Client: The target is a Streptomyces anti-sigma factor antagonist: MHPEFHIRHHDERDWTVIEIRGEVDVHTVPRIREDLGKKIQAGRHRLIVDLTDTTFMDSTGLGLLVSVHKRIRARAGALRLVIVNPDIRQIFTITSLDQIFPIYGSTQAALA

My starting design is a 79-residue minibinder: GVREKQVGDTLYRLFEIENDDGEIVDAFDIFRENDDGEFVPTVRFPIDAFDKIMADDPTEELNKRRRQEIKEKVDKLLR

Structure prediction before any mutation:
């Protein structure tokens, strides 16, 4: 049993914080895409995706973040990431996605 | 072939896979040692996957350049 995948969200000032626990991969991305899409459709265009408790990321997860970035940019919004896991940070450096996404060490830092 | 490097509790692995087009490409994995001494995966990234991620309308030349840039950074990690 792996009931560890969770999406939780809350609002902080004008940001919507989406916390993702567990694995971000081909199996979970459809649910994450749906939740983020609903927030964007509802007018929430300043998003913090908090991956503090994310334990695994594959290329499908990276693709999701790029697609969300494009949707947010189209609405003059902002997308920030919270990544603590050094392995996950590493793939952003290798792919140069850290040049696209502002990456923070905590939600508090991402809110400042 | 297969190239591996362990740095502390982190294991980097570069290996060859066959993509959907039948081409042999490299895949880059990261594993981290857990409390039981087992290496569990934290990242999986086929090098050619970035073609789809960044491509609105990519050319073959742009895809090759992107893959080479990623491969160079992976090679530095495995050095």
């Amino acid at each position: 049993m792996h009931p560890e995948f969770h999406i939780r969200h809350h609002d902080e000032r004008d940001w919507t914080v989406i916390e993702i626990r567990g694995e971000v991969d081909v199996h979970t991305v459809p649910r994450i895409r749906e939740d983020l899409g609903k927030k964007i459709q509802a007018g929430r265009h300043r998003l913090i995706v908090d991956l503090t408790d994310t334990t695994f990321m594959d290329s499908t997860g990276l693709g999701l973040l790029v697609s969300v970035h494009k949707r947010i940019r189209a609405r003059a919004g902002a997308l920030r990431l919270v990544i603590v896991n050094p392995d996950i940070r590493q793939i952003f450096t290798i792919t140069s996605l850290d040049q696209i996404f502002p990456i923070y060490g905590s939600t508090q830092a991402a809110l400042a | 072939g297969v190239r591996e490097k362990q740095v502390g509790d982190t294991l980097y692995r570069l290996f060859e896979i066959e993509n959907d087009d039948g081409e042999i490409v490299d895949a880059f994995d990261i594993f981290r040692e857990n409390d039981d001494g087992e290496f569990v995966p934290t990242v999986r990234f086929p090098i050619d996957a970035f073609d789809k991620i960044m491509a609105d309308d990519p050319t073959e030349e742009l895809n090759k350049r992107r893959r080479q840039e990623i491969k160079e950074k992976v090679d530095k990690l495995l050095r």

How does it sit?

Consultant: Every structure and binding change here is computed from a model, not measured. Binder strand 4 pairs with a target loop, with T42 and R44 making backbone hydrogen bonds to target M57, and R44 also to S59. Binder V43 and F45 rest against target I91 and its neighbours, while R32 on strand 3 forms a salt bridge with target D87. Binder helix 1 covers target V66 and L97, and helix 2 lies over target I94.

Client: What does F50->M do?

Consultant: It gives a predicted gain and is carried forward. Methionine in helix 1 keeps the ring's contacts with target T95 and L97, and binder I53 now reaches target L62. A slimmer, flexible side chain may let the helix settle more comfortably.

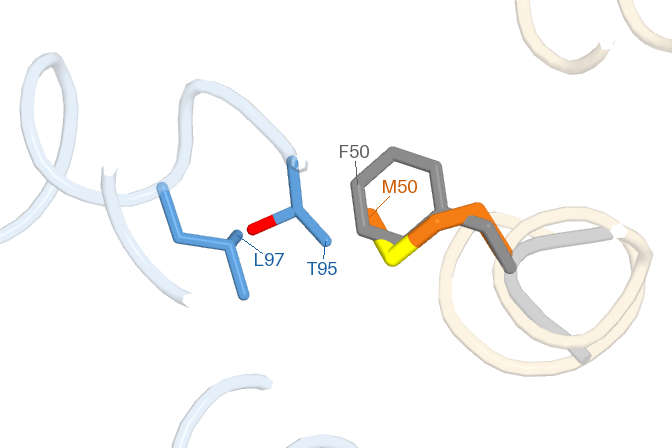
F50->M beside target T95 and L97, with the old side chain gray, the new one orange and target residues blue. These views use one predicted model apiece and draw its polar contacts as dashes; the text follows the consensus of the predictions, so the two can differ.

Client: And adding T42->W/V43->I/P46->N?

Consultant: Computed binding goes down sharply. On strand 4, W42 keeps the backbone bond to target M57 but trades its hydrogen bond and packing with D87 for contact with N85 and I88. Binder I43 also leaves D87, while N46 gains a backbone hydrogen bond to target S59. Loosening the hold on D87 may be the cost, though no edit is tested alone.

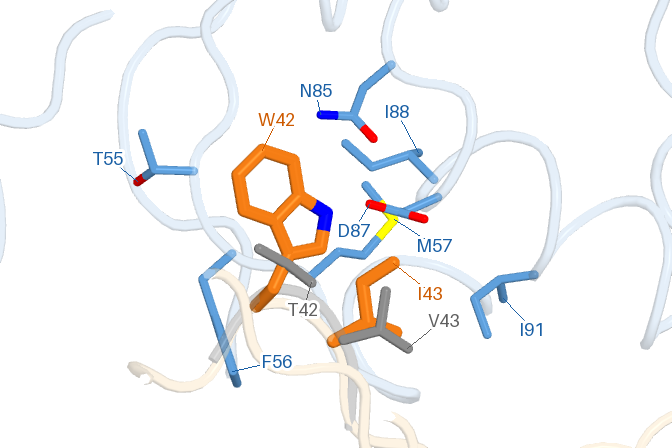
T42->W/V43->I near target M57, N85, D87, I88 and I91.

Client: What about R79->Q?

Consultant: The prediction is essentially unchanged, so R79 stays. Neither side chain at the binder's tail makes lasting contact with the target.

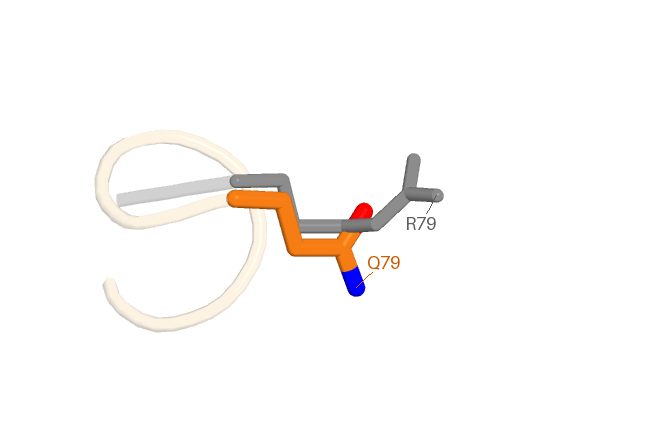
R79->Q, with no target residue close enough to draw.

Client: And E72->R?

Consultant: This mutant ranks about level and is not kept. The charge reverses, but at a helix 2 position that does not engage the target.

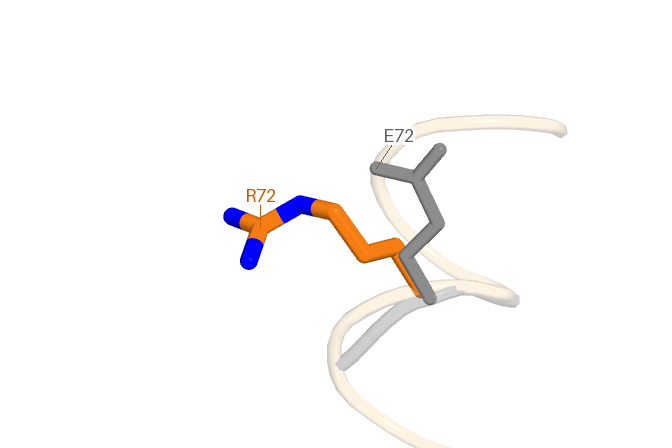
E72->R, with no target residue nearby.

Client: How does T10->W/I70->T/L77->D fare?

Consultant: It comes out far behind in the prediction. W10 on strand 2 gains packing against target D87, but on helix 2, T70 only grazes target I94, and D77 gives up packing on Q90 and I94 for a hydrogen bond to Q90. Binder R44 also loses its backbone bond to target S59. Stripping nonpolar cover from I94 is a plausible cause.

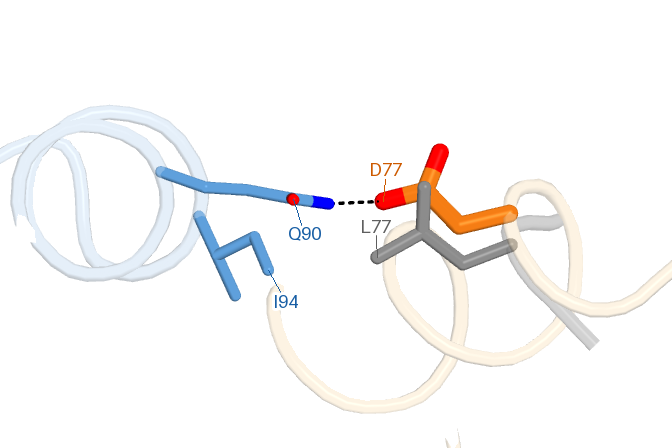
L77->D beside target Q90 and I94.

Client: What about L77->P alone?

Consultant: That is a large predicted loss. Proline loses leucine's contacts with target Q90 and I94, and binder I30 also parts from Q90. Leucine's reach probably matters, although proline, lacking a backbone NH, may also disturb the end of the helix.

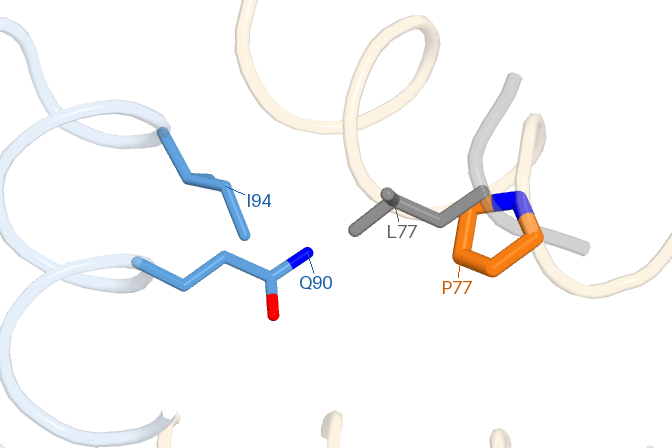
L77->P beside target Q90 and I94.

Client: And F28->Y/R44->V/F45->T?

Consultant: The mutant ranks far lower. The model cannot place it reliably, so its contacts are unknown. Previously, binder F28 rested on target I94, R44 on F56, and F45 on S59, L62, I91 and T95. Adding hydroxyls and removing bulk could spoil this largely nonpolar fit, but no single edit can be blamed.

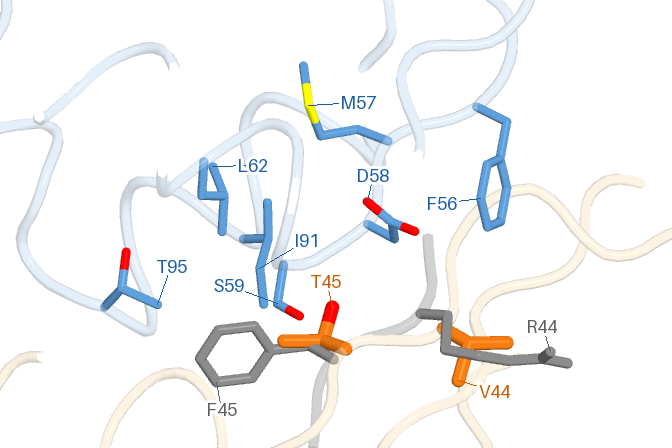
R44->V/F45->T laid onto the earlier design's pose, near target F56, M57, S59, L62, I91 and T95.

Client: What does K73->R change?

Consultant: Computed binding holds about steady, and K73 stays. From helix 2, arginine still lies against target I94 and hydrogen-bonds to S96, while its backbone partner shifts from target T93 to I94. Either long, positive side chain seems to serve.

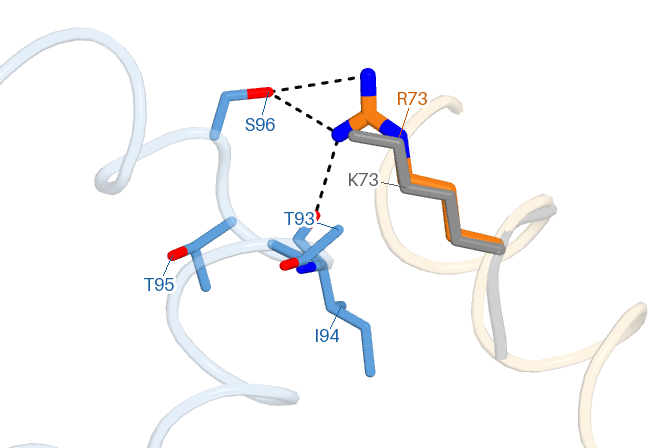
K73->R among target T93, I94, T95 and S96.

Client: And R32->K/A49->I/K73->R?

Consultant: The modelled interface deteriorates greatly. K32 retains the salt bridge to target D87, and R73 behaves as it does alone. I49 in helix 1 now presses on target S59, while binder I53 loses S59, F45 loses target L62, and I30 loses target Q90. Since K73->R alone is neutral, crowding by I49 or lysine's different geometry at 32 is the likelier cause.

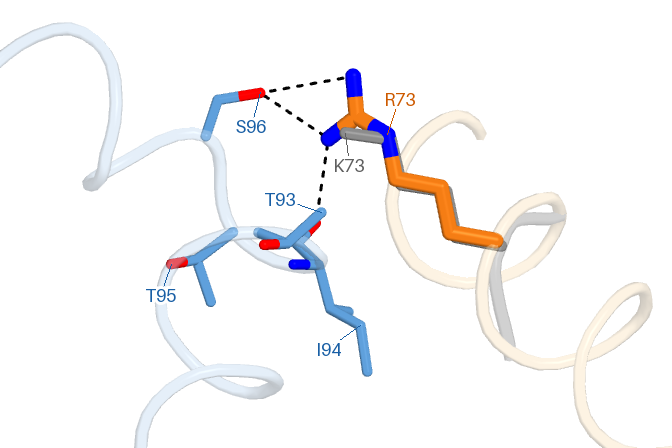
The K73->R edit of this mutant, with target T93, I94, T95 and S96.

Client: How about R32->K/F45->I/D56->E?

Consultant: It ranks lower than the best design so far. K32 again pairs with target D87, but I45 falls short of target L62, and binder E56, in a loop, loses aspartate's salt bridge to target K70. Preserving a charge need not preserve its pairing, though each edit's share of the loss is unclear.

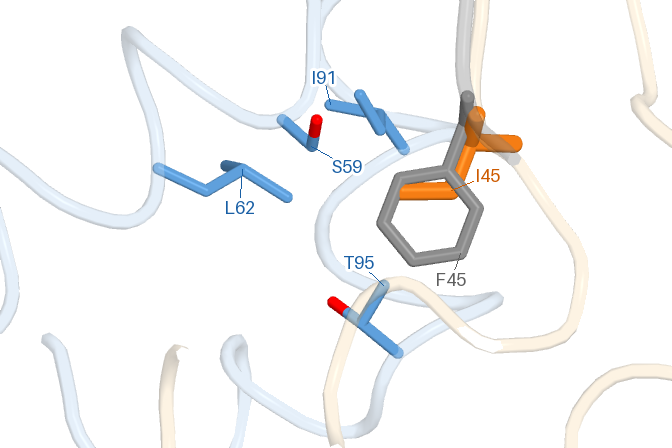
The F45->I edit of this mutant, with target S59, L62, I91 and T95.

Client: What about D20->E?

Consultant: There is no appreciable predicted change, and D20 stays. Neither acid in this binder loop holds on to the target.

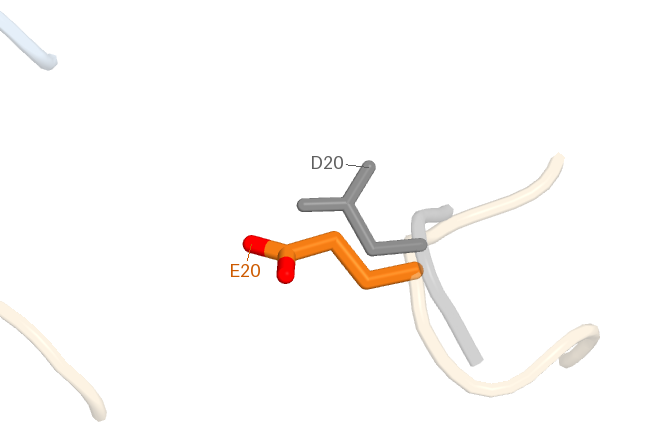
D20->E, with no target residue within drawing range.

Client: And F45->I by itself?

Consultant: It comes out about even in the prediction and is not adopted. Isoleucine keeps target S59, I91 and T95 but misses L62, and binder R44 and I53 lose their links to S59. A sizeable aliphatic side chain apparently suffices. That points to R32->K, D56->E or the combination as the source of the earlier loss.

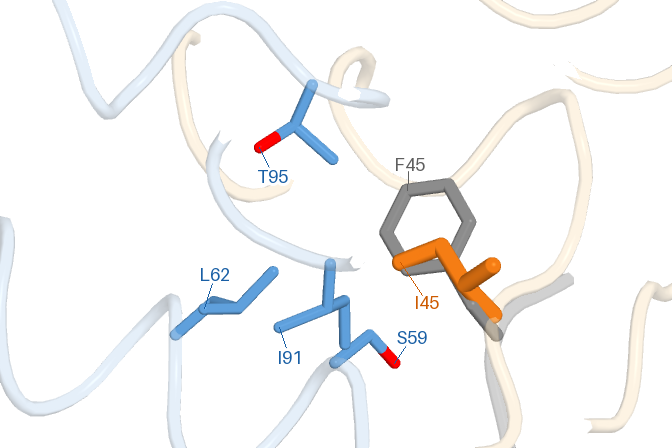
F45->I alone, with target S59, L62, I91 and T95.

Client: What happens with V43->K/D56->H/I70->M?

Consultant: Computed binding drops steeply, and no dependable arrangement of the complex emerges. Binder V43 had nestled against target D87, I88 and I91, D56 had paired with target K70, and binder I70 had covered target I94. Putting a charge in valine's mostly nonpolar site while removing the salt bridge could explain it, but that is inference from the old contacts.

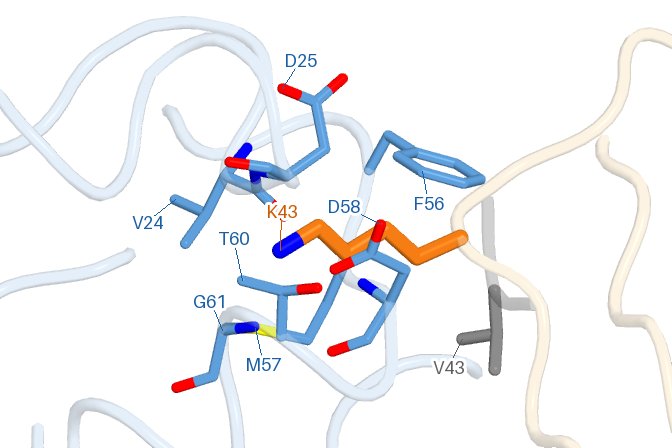
V43->K laid onto the earlier design's pose, near target V24, D25, F56, M57 and D58.

Client: And P41->L?

Consultant: The ranking hardly moves, so P41 stays. Both residues lean on target F56 from strand 4. Binder Y12 picks up a contact with target Q90, without evident benefit.

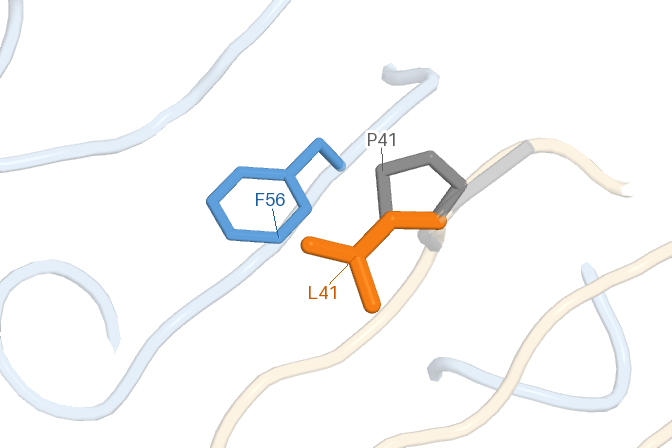
P41->L against target F56.

Client: How does R44->H/M50->I/E60->P do?

Consultant: The modelled interface improves, making this the best design so far. H44 preserves the packing on target F56 and the backbone bonds to M57 and S59. I50 leaves target L97 and only brushes T95, and position 60 in helix 2 has no lasting target contact either way. Elsewhere, binder F28 gains target I91 and M54 gains target I100, while I53 loses target L62. The binder may be seated better, but the contacts neither clearly explain the gain nor single out an edit.

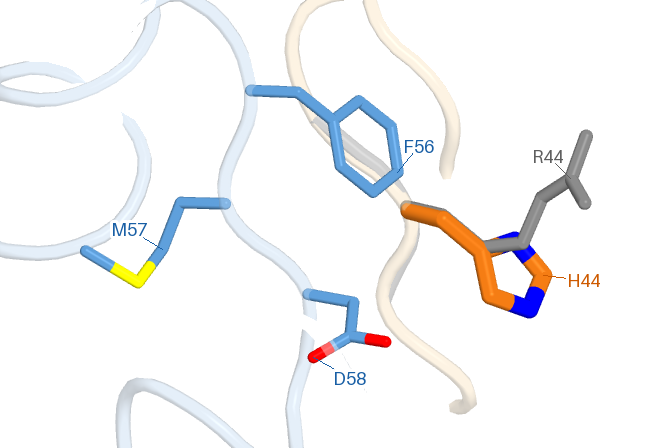
R44->H beside target F56, M57 and D58.

Client: On that design, what about R32->H/V43->L/F45->Q?

Consultant: The predicted loss is large. H32 loses the salt bridge to target D87, L43 keeps I91 but leaves D87 and I88, and Q45 gives up L62 and T95. Binder F28 also slips off target I91. Both charge pairing and nonpolar packing erode, and either could contribute.

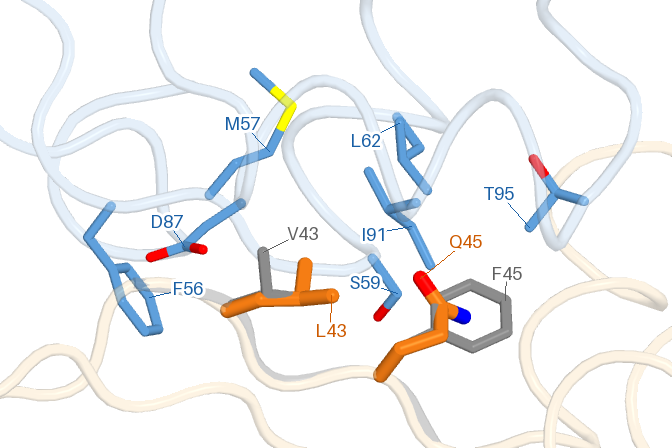
V43->L/F45->Q near target S59, L62, D87, I91 and T95.

Client: And F45->S?

Consultant: This mutant falls far behind in the prediction. Serine retains only target I91, losing S59, L62 and T95, and binder F28 loses I91. Binder I50, I53 and M54 gain contacts with target T95, L62 and L97 respectively, without making up the difference. Since isoleucine is tolerated on the earlier design, position 45 seems to need hydrophobic bulk more than a ring.

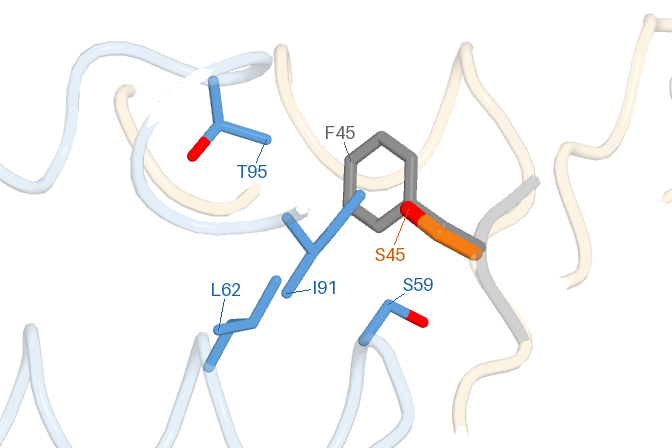
F45->S with target S59, L62, I91 and T95.

Client: Which design is best overall?

Consultant: The one carrying R44->H/F50->I/E60->P relative to the start. It ranks far higher than the starting design, and its interface is confidently predicted: GVREKQVGDTLYRLFEIENDDGEIVDAFDIFRENDDGEFVPTVHFPIDAIDKIMADDPTPELNKRRRQEIKEKVDKLLR

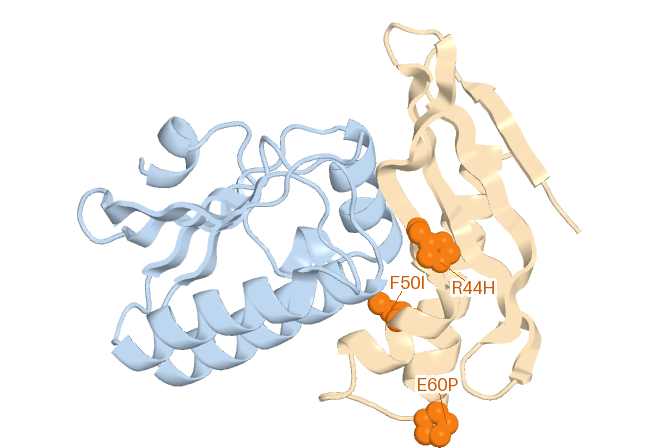
The final complex, with the target pale blue, the binder pale orange and side chains that differ from the start as orange spheres.

Client: So what does this target want from a binder?

Consultant: The predictions favor a strand whose positions 42 and 44 pair with the backbone of target M57 and S59, flanked by nonpolar packing. That means a compact hydrophobe such as valine at binder 43 against target I88 and I91, and phenylalanine or isoleucine at 45. The higher-ranked designs also cover target I94 with binder F28, I70 and L77, and target V66 with I53.

Around that core, they keep binder T42 and R32 on target D87, binder D56 on target K70, and a long, positive side chain at 73. At 50, methionine is favored over phenylalanine, while isoleucine is supported only together with H44 and P60.

The clearest things to avoid are serine at 45 and proline at 77. Combined edits also cast doubt on charges at 43 or 77, polar residues at 45 or 70, and extra bulk at 42 or 49. Swaps away from the interface at 20, 72 and 79 leave predicted binding much the same.